# Side-chain recognition between a minibinder and a YkyA family protein

The target is a YkyA family protein from Salinicoccus, or possibly one domain of it.

Target sequence: MTRYIRYTTGALLFFLLAGCSSPEDQLKTTIEQTDEVKAEITENLQSLNDLDAKMQSVFTDSLEEDPFKAEDSALADNRSKRSDKLQALEDNTETFISKQENLESIELPSEDSELHDDYKTVQEAYGTLRSHLESFTENYQGALDTQKSVFETLASEDADFKALENGIEDINEAYDPVQKEYSALDEALINLEDAHQAALATFEESGEN

Starting minibinder: MSKKQKWAVYMLIEYFENSVDNPSYRKELKKLKVEFAKQMKKKDDDDDDDDEAEKIYEKVLKIFKEALKESNQ

All structures here are computed, and every effect on binding is a prediction drawn from the modelled interface rather than a measurement.

## Round 1: E14P and Y57F

In predicted binding, swapping E14P and Y57F into the binder is a step backward from the starting design. Glu14, in the binder's first helix, rests against target Ile168 and hydrogen-bonds to Asn172, whereas proline holds no lasting contact and may also strain the helix. Position 57, in the third helix, touches target Leu63 with either ring. The starting design remains the incumbent.

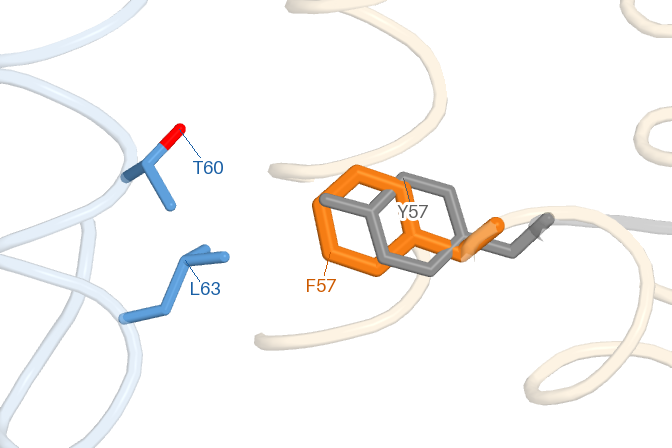
Y57F beside target Thr60 and Leu63, with the old side chain gray, the new one orange and target residues blue. Each close-up shows one of several predicted models, with close polar atoms joined by dashes; only those that persist from model to model count as bonds in the text.

## Round 2: W7V and F16H

Modelled together, W7V and F16H appear to impair binding severely. In the first helix, Trp7 lies against target Phe68, Leu154, Ala159, Asp160 and Leu164, while Phe16 meets target Gln56. The variant has no reliable bound structure. Valine may be too small for so broad a patch, though histidine could share the blame.

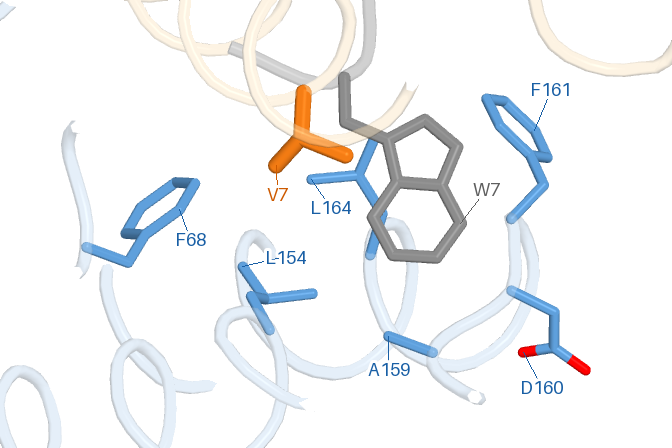
W7V among target Phe68, Leu154, Ala159, Asp160 and Leu164.

## Round 3: K4L and N18H

According to the model, K4L with N18H greatly decreases binding. Lys4, early in the first helix, leans on target Pro67 and hydrogen-bonds to the backbone of Leu154 and Ser156; binder Asn18 only grazes target Asn172. Leucine cannot make those bonds, but with no trustworthy placement for the variant, the cause stays open.

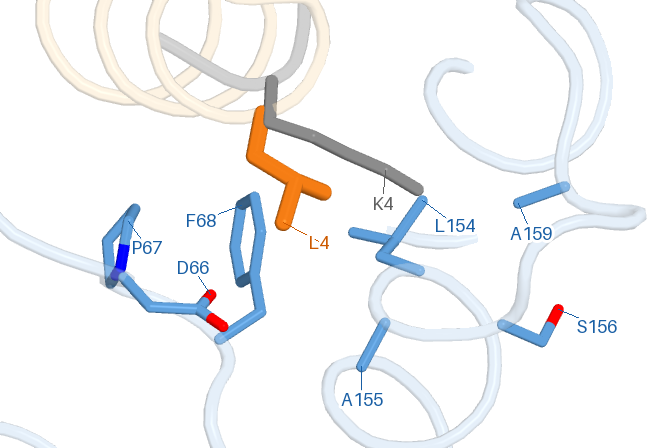
K4L near target Pro67, Leu154 and Ser156.

## Round 4: W7F and F64Y

Under W7F and F64Y, predicted binding is better. Phe7 meets the same target residues as tryptophan, so a smaller ring seems sufficient for this largely nonpolar patch. Nearby, binder Lys3 gains a hydrogen bond to the backbone of target Ala159, and Lys4 shifts its bonding from target Leu154 and Ser156 to Ala155. Position 64, in the third helix, merely brushes target Gln56 before and after. Both swaps enter the incumbent.

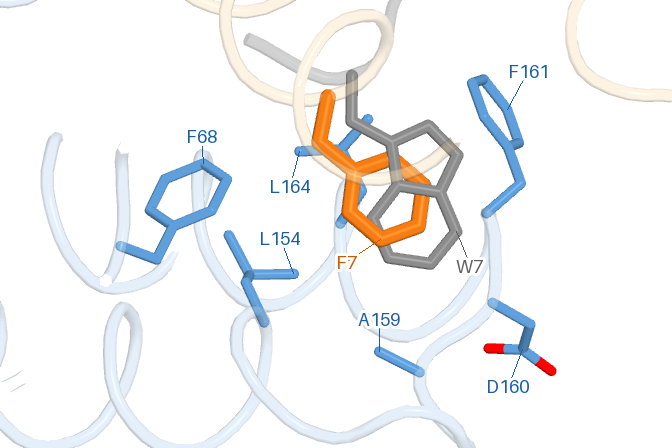
W7F among target Phe68, Leu154, Ala159, Asp160 and Leu164.

## Round 5: F16Q and M40I

With F16Q and M40I in place, the binder is predicted to bind far better. Gln16 keeps the contact with target Gln56 and adds a hydrogen bond, a pairing of amides that phenylalanine cannot offer. In the second helix, Ile40 retains methionine's contact with target Phe161 but gives up Leu164. Binder Lys4 also gains a salt bridge to target Glu157. Both swaps are carried forward, with their separate contributions unresolved.

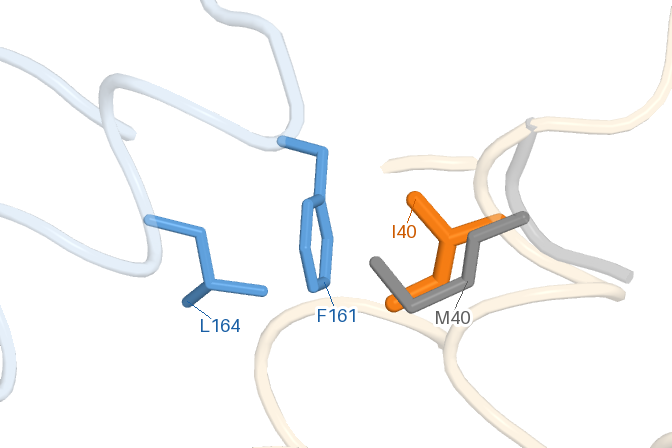
M40I beside target Phe161 and Leu164.

## Round 6: A8L and D44E

A8L with D44E is neither a predicted gain nor a loss. Ala8, in the first helix, touches only target Pro67; leucine also reaches Phe59, Ser62, Leu63 and Phe68. The Lys4 salt bridge disappears, however, which may offset the extra packing. Binder loop position 44 has no persistent target contact with either acid. The incumbent stays.

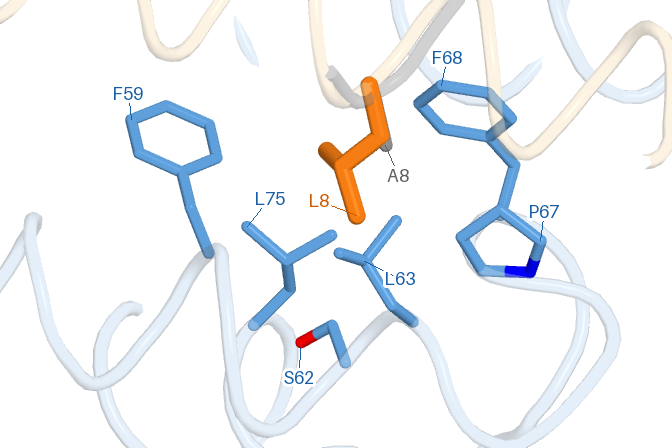
A8L among target Phe59, Ser62, Leu63, Pro67 and Phe68.

## Round 7: E14N and D44E

The modelled pair E14N and D44E appears to leave binding unaffected. Asn14 still rests on target Ile168 but loses the hydrogen bond to Asn172, while position 44 again makes no lasting contact. That bond seems dispensable. Neither swap is kept.

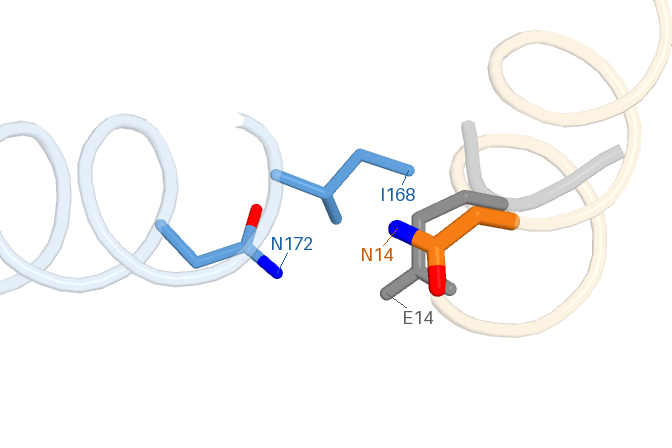
E14N beside target Ile168 and Asn172.

## Round 8: E14N and D45K

The model finds binding essentially unchanged by E14N with D45K. Asn14 behaves as before, and binder Tyr15 loses its contact with target Met55. The charge reversal at position 45 falls in a binder loop that does not engage the target, which probably explains its tolerance. The incumbent is unchanged.

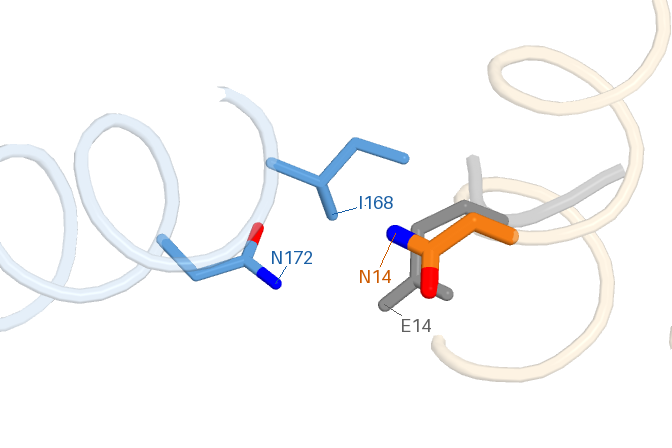
E14N with target Ile168 and Asn172.

## Round 9: V9Y and Y64F

Under V9Y and Y64F, binding is expected to be worse. Tyr9, in the first helix, touches target Leu63 as valine does, but binder Tyr57 loses its own contact there, perhaps crowded out by the new ring. Position 64 meets target Gln56 with or without its hydroxyl. Both swaps are dropped.

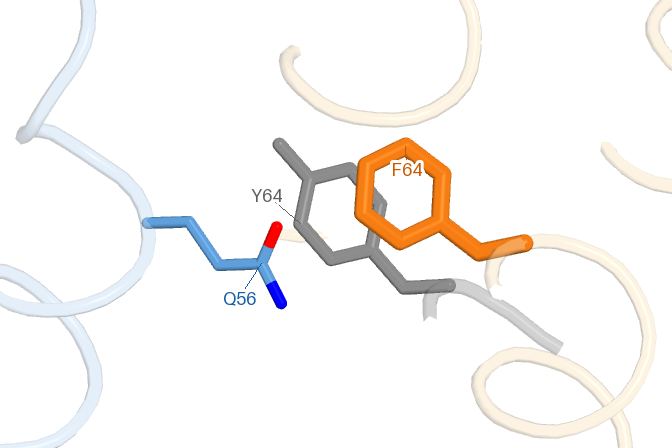
Y64F beside target Gln56.

## Round 10: E14D and I40M

Carrying E14D and I40M, the binder is predicted to bind less well. Asp14 preserves the contacts with target Ile168 and Asn172, and Met40 still meets target Phe161. Elsewhere, binder Tyr15 leaves target Met55 and Tyr64 gains a hydrogen bond to target Gln56. These small shifts do not explain the decline.

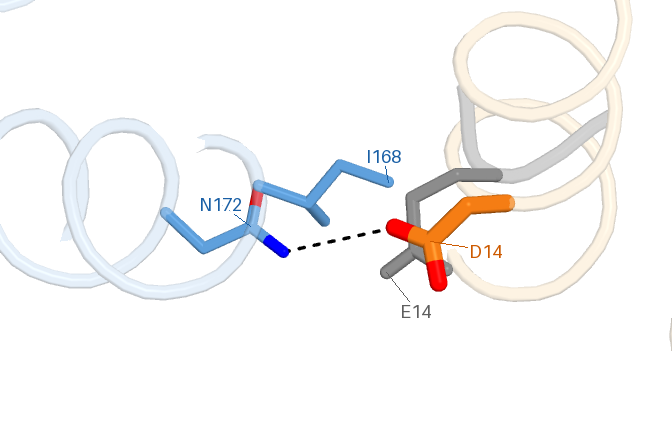
E14D beside target Ile168 and Asn172.

## Round 11: K4L and Y64N

In predicted binding, K4L with Y64N is level with the incumbent. Leu4 forfeits the hydrogen bond to target Ala155 and the salt bridge to Glu157, but keeps its packing against Pro67, Phe68 and Ala155 and adds Lys69. Asn64 still touches target Gln56. Lysine is thus replaceable in this background, so round 3 may reflect N18H or the earlier design. Neither swap is adopted.

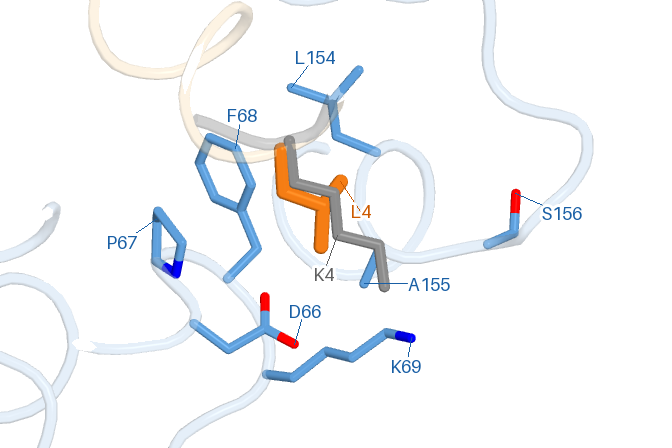
K4L among target Pro67, Phe68, Lys69 and Ala155.

## Round 12: Y10K and L12I

Y10K and L12I, both in the first helix, appear in the model to impair binding sharply. Tyr10 spans target Phe161, Leu164 and Ile168, whereas lysine reaches only Leu164. Ile12 keeps target Phe59 but loses Gln56, and binder Ala37 parts from target Phe161. Putting a flexible, charged chain in place of a ring on this nonpolar surface is a plausible cause, though isoleucine may contribute.

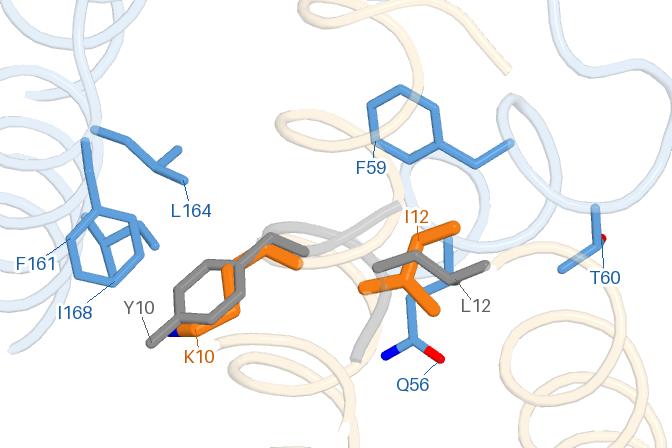
Y10K and L12I with target Gln56, Phe59, Phe161, Leu164 and Ile168.

## Round 13: Y15F and A37N

According to the model, Y15F with A37N decreases binding greatly. Tyr15, in the first helix, hydrogen-bonds to the backbone of target Asp52 and Ala53 and lies against Met55 and Gln56. Phenylalanine loses all of these and meets target Ile171 instead, suggesting that the hydroxyl holds the ring in place. In the second helix, polar Asn37 only skims target Phe161, against which alanine fits closely.

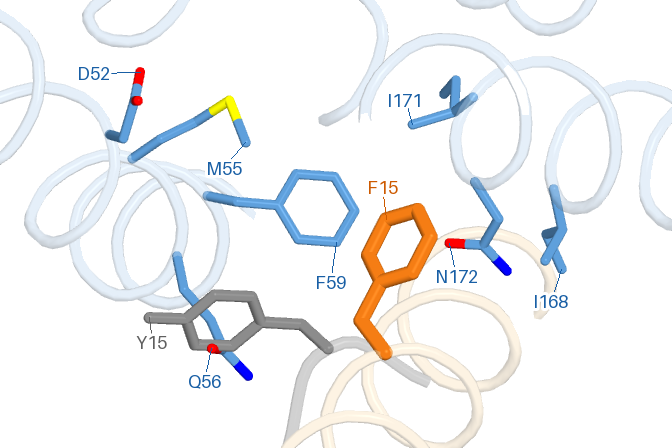
Y15F among target Asp52, Met55, Gln56 and Ile171.

## Round 14: E14L and Y15L

Under E14L and Y15L, predicted binding is far worse. Leu14 keeps target Ile168 but cannot bond to Asn172. Leu15 contacts target Met55, Gln56 and Phe59 and bonds to Gln56 through its own backbone, yet lacks the bonds to Asp52 and Ala53. Since losing the Asn172 bond is tolerated in rounds 7 and 8, the missing tyrosine is the likelier cause.

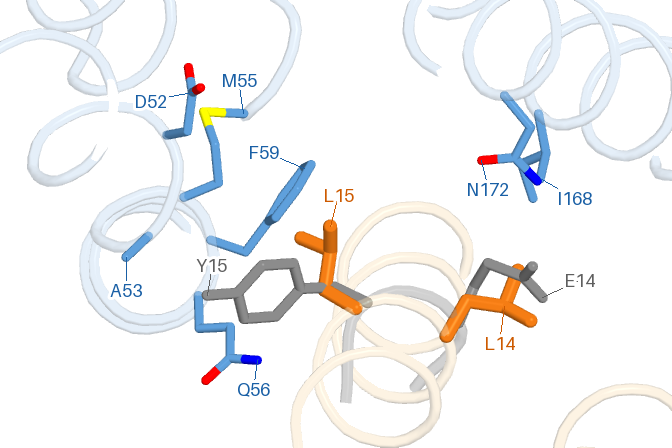
Y15L and E14L with target Asp52, Ala53, Met55, Gln56, Ile168 and Asn172.

## Round 15: F7W and Y64N

With F7W and Y64N in place, the binder is expected to bind worse. Trp7 covers the same patch as phenylalanine, and Asn64 still meets target Gln56. Binder Lys3, however, loses its hydrogen bonds to the backbone of target Glu157 and Ala159, and Lys4 bonds again to Leu154 and Ser156. Y64N is tolerated in round 11, so the larger ring may be unsettling this end of the helix.

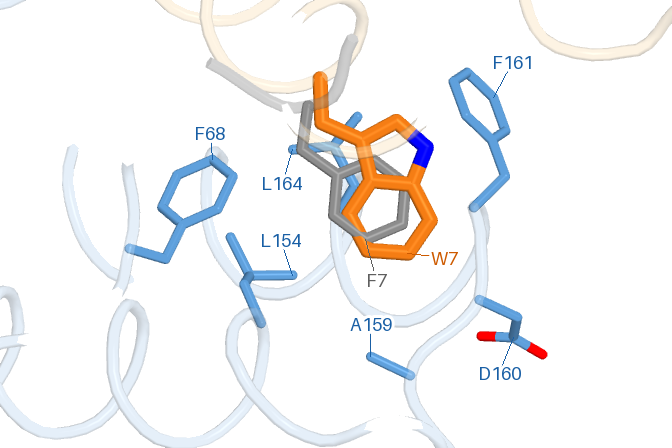
F7W among target Phe68, Leu154, Ala159, Asp160 and Leu164.

## Round 16: L12W and E14Y

L12W with E14Y amounts to neither a gain nor a loss in predicted binding. Trp12 keeps target Gln56 and Phe59, adding Thr60 and a hydrogen bond to the Gln56 backbone. Tyr14 reproduces glutamate's contacts with target Ile168 and Asn172, while binder Tyr15 loses target Met55 and gains a bond to Asn172. There seems to be room for large rings here, but no net reward, and the incumbent stands.

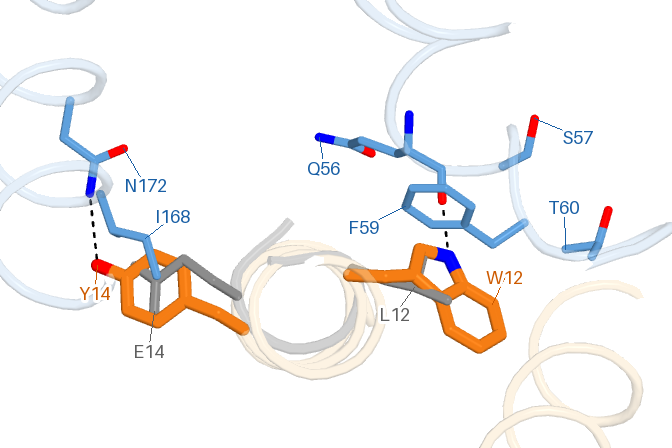
L12W and E14Y with target Gln56, Phe59, Thr60, Ile168 and Asn172.

## Round 17: F7L and Y15E

When modelled, F7L and Y15E appear to impair binding. Leu7 retains target Phe68, Ala159 and Leu164 but misses Leu154 and Asp160. Glu15 touches only target Gln56, without tyrosine's backbone bonds or its contact with Met55. Each swap removes a ring and some of its contacts, so either could be responsible.

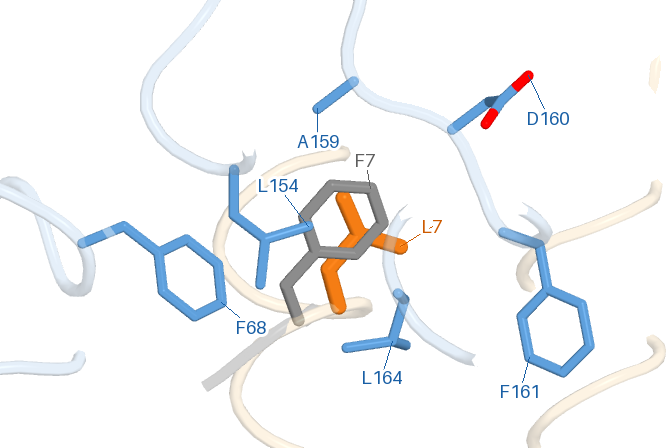
F7L among target Phe68, Leu154, Ala159, Asp160 and Leu164.

## Round 18: Q5E and Y10F

The model predicts that Q5E with Y10F decreases binding. Gln5, in the first helix, rests on target Leu63 and hydrogen-bonds to its backbone. Glutamate lacks the amide donor and makes only glancing contact, near the target's acidic Glu64. Phe10 keeps target Phe161, Leu164 and Ile168, which points tentatively to Q5E, although the Lys4 salt bridge and the contact of Tyr15 with target Met55 also vanish.

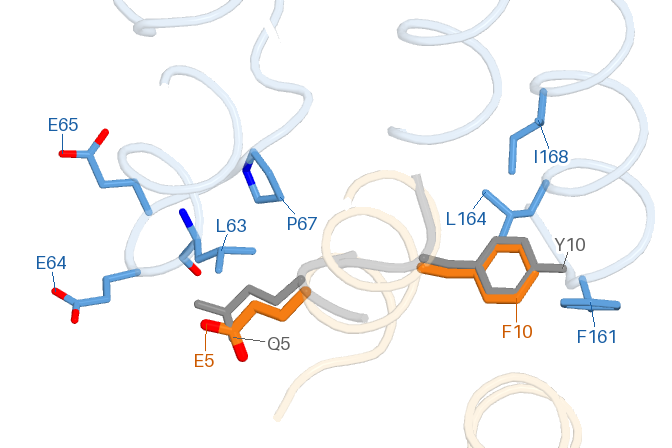
Y10F and Q5E with target Leu63, Glu64, Phe161, Leu164 and Ile168.

## The final design

The best design is the incumbent from round 5, carrying W7F, F16Q, M40I and F64Y. It is predicted to bind far better than the start, with a confidently modelled interface.

Final sequence: MSKKQKFAVYMLIEYQENSVDNPSYRKELKKLKVEFAKQIKKKDDDDDDDDEAEKIYEKVLKIYKEALKESNQ

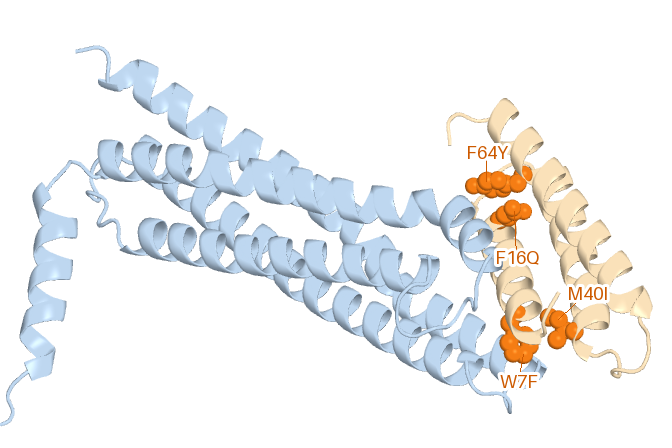
The final complex, with the target pale blue, the binder pale orange and the side chains that differ from the start as orange spheres.

## What the target wants

The predictions favor an interface carried by the binder's first helix, with nonpolar side chains on the target's hydrophobic surface. Phenylalanine at position 7 suits the patch around target Phe68, Leu154 and Leu164; designs with tryptophan, leucine or valine there fare worse. A ring at position 10 covers target Phe161, Leu164 and Ile168, beside binder Met11, which is never varied. From the second helix, nonpolar Ala37 and Ile40 meet target Phe161.

Around this core, the predictions favor neutral hydrogen-bonding side chains: Gln5 toward the backbone of target Leu63, Gln16 toward Gln56, and especially Tyr15 toward the backbone of Asp52 and Ala53. Binder positions 4, 8, 12, 14 and 64 accept some substitutions, as do loop positions 44 and 45, but added contacts alone do not ensure a predicted gain.

Because every swap is tested with a partner, the cautions are inferences. The predictions argue against replacing Tyr15, shrinking Phe7, and placing a charge at position 5 or 10, a bulky ring at 9, proline at 14 or a polar side chain at 37.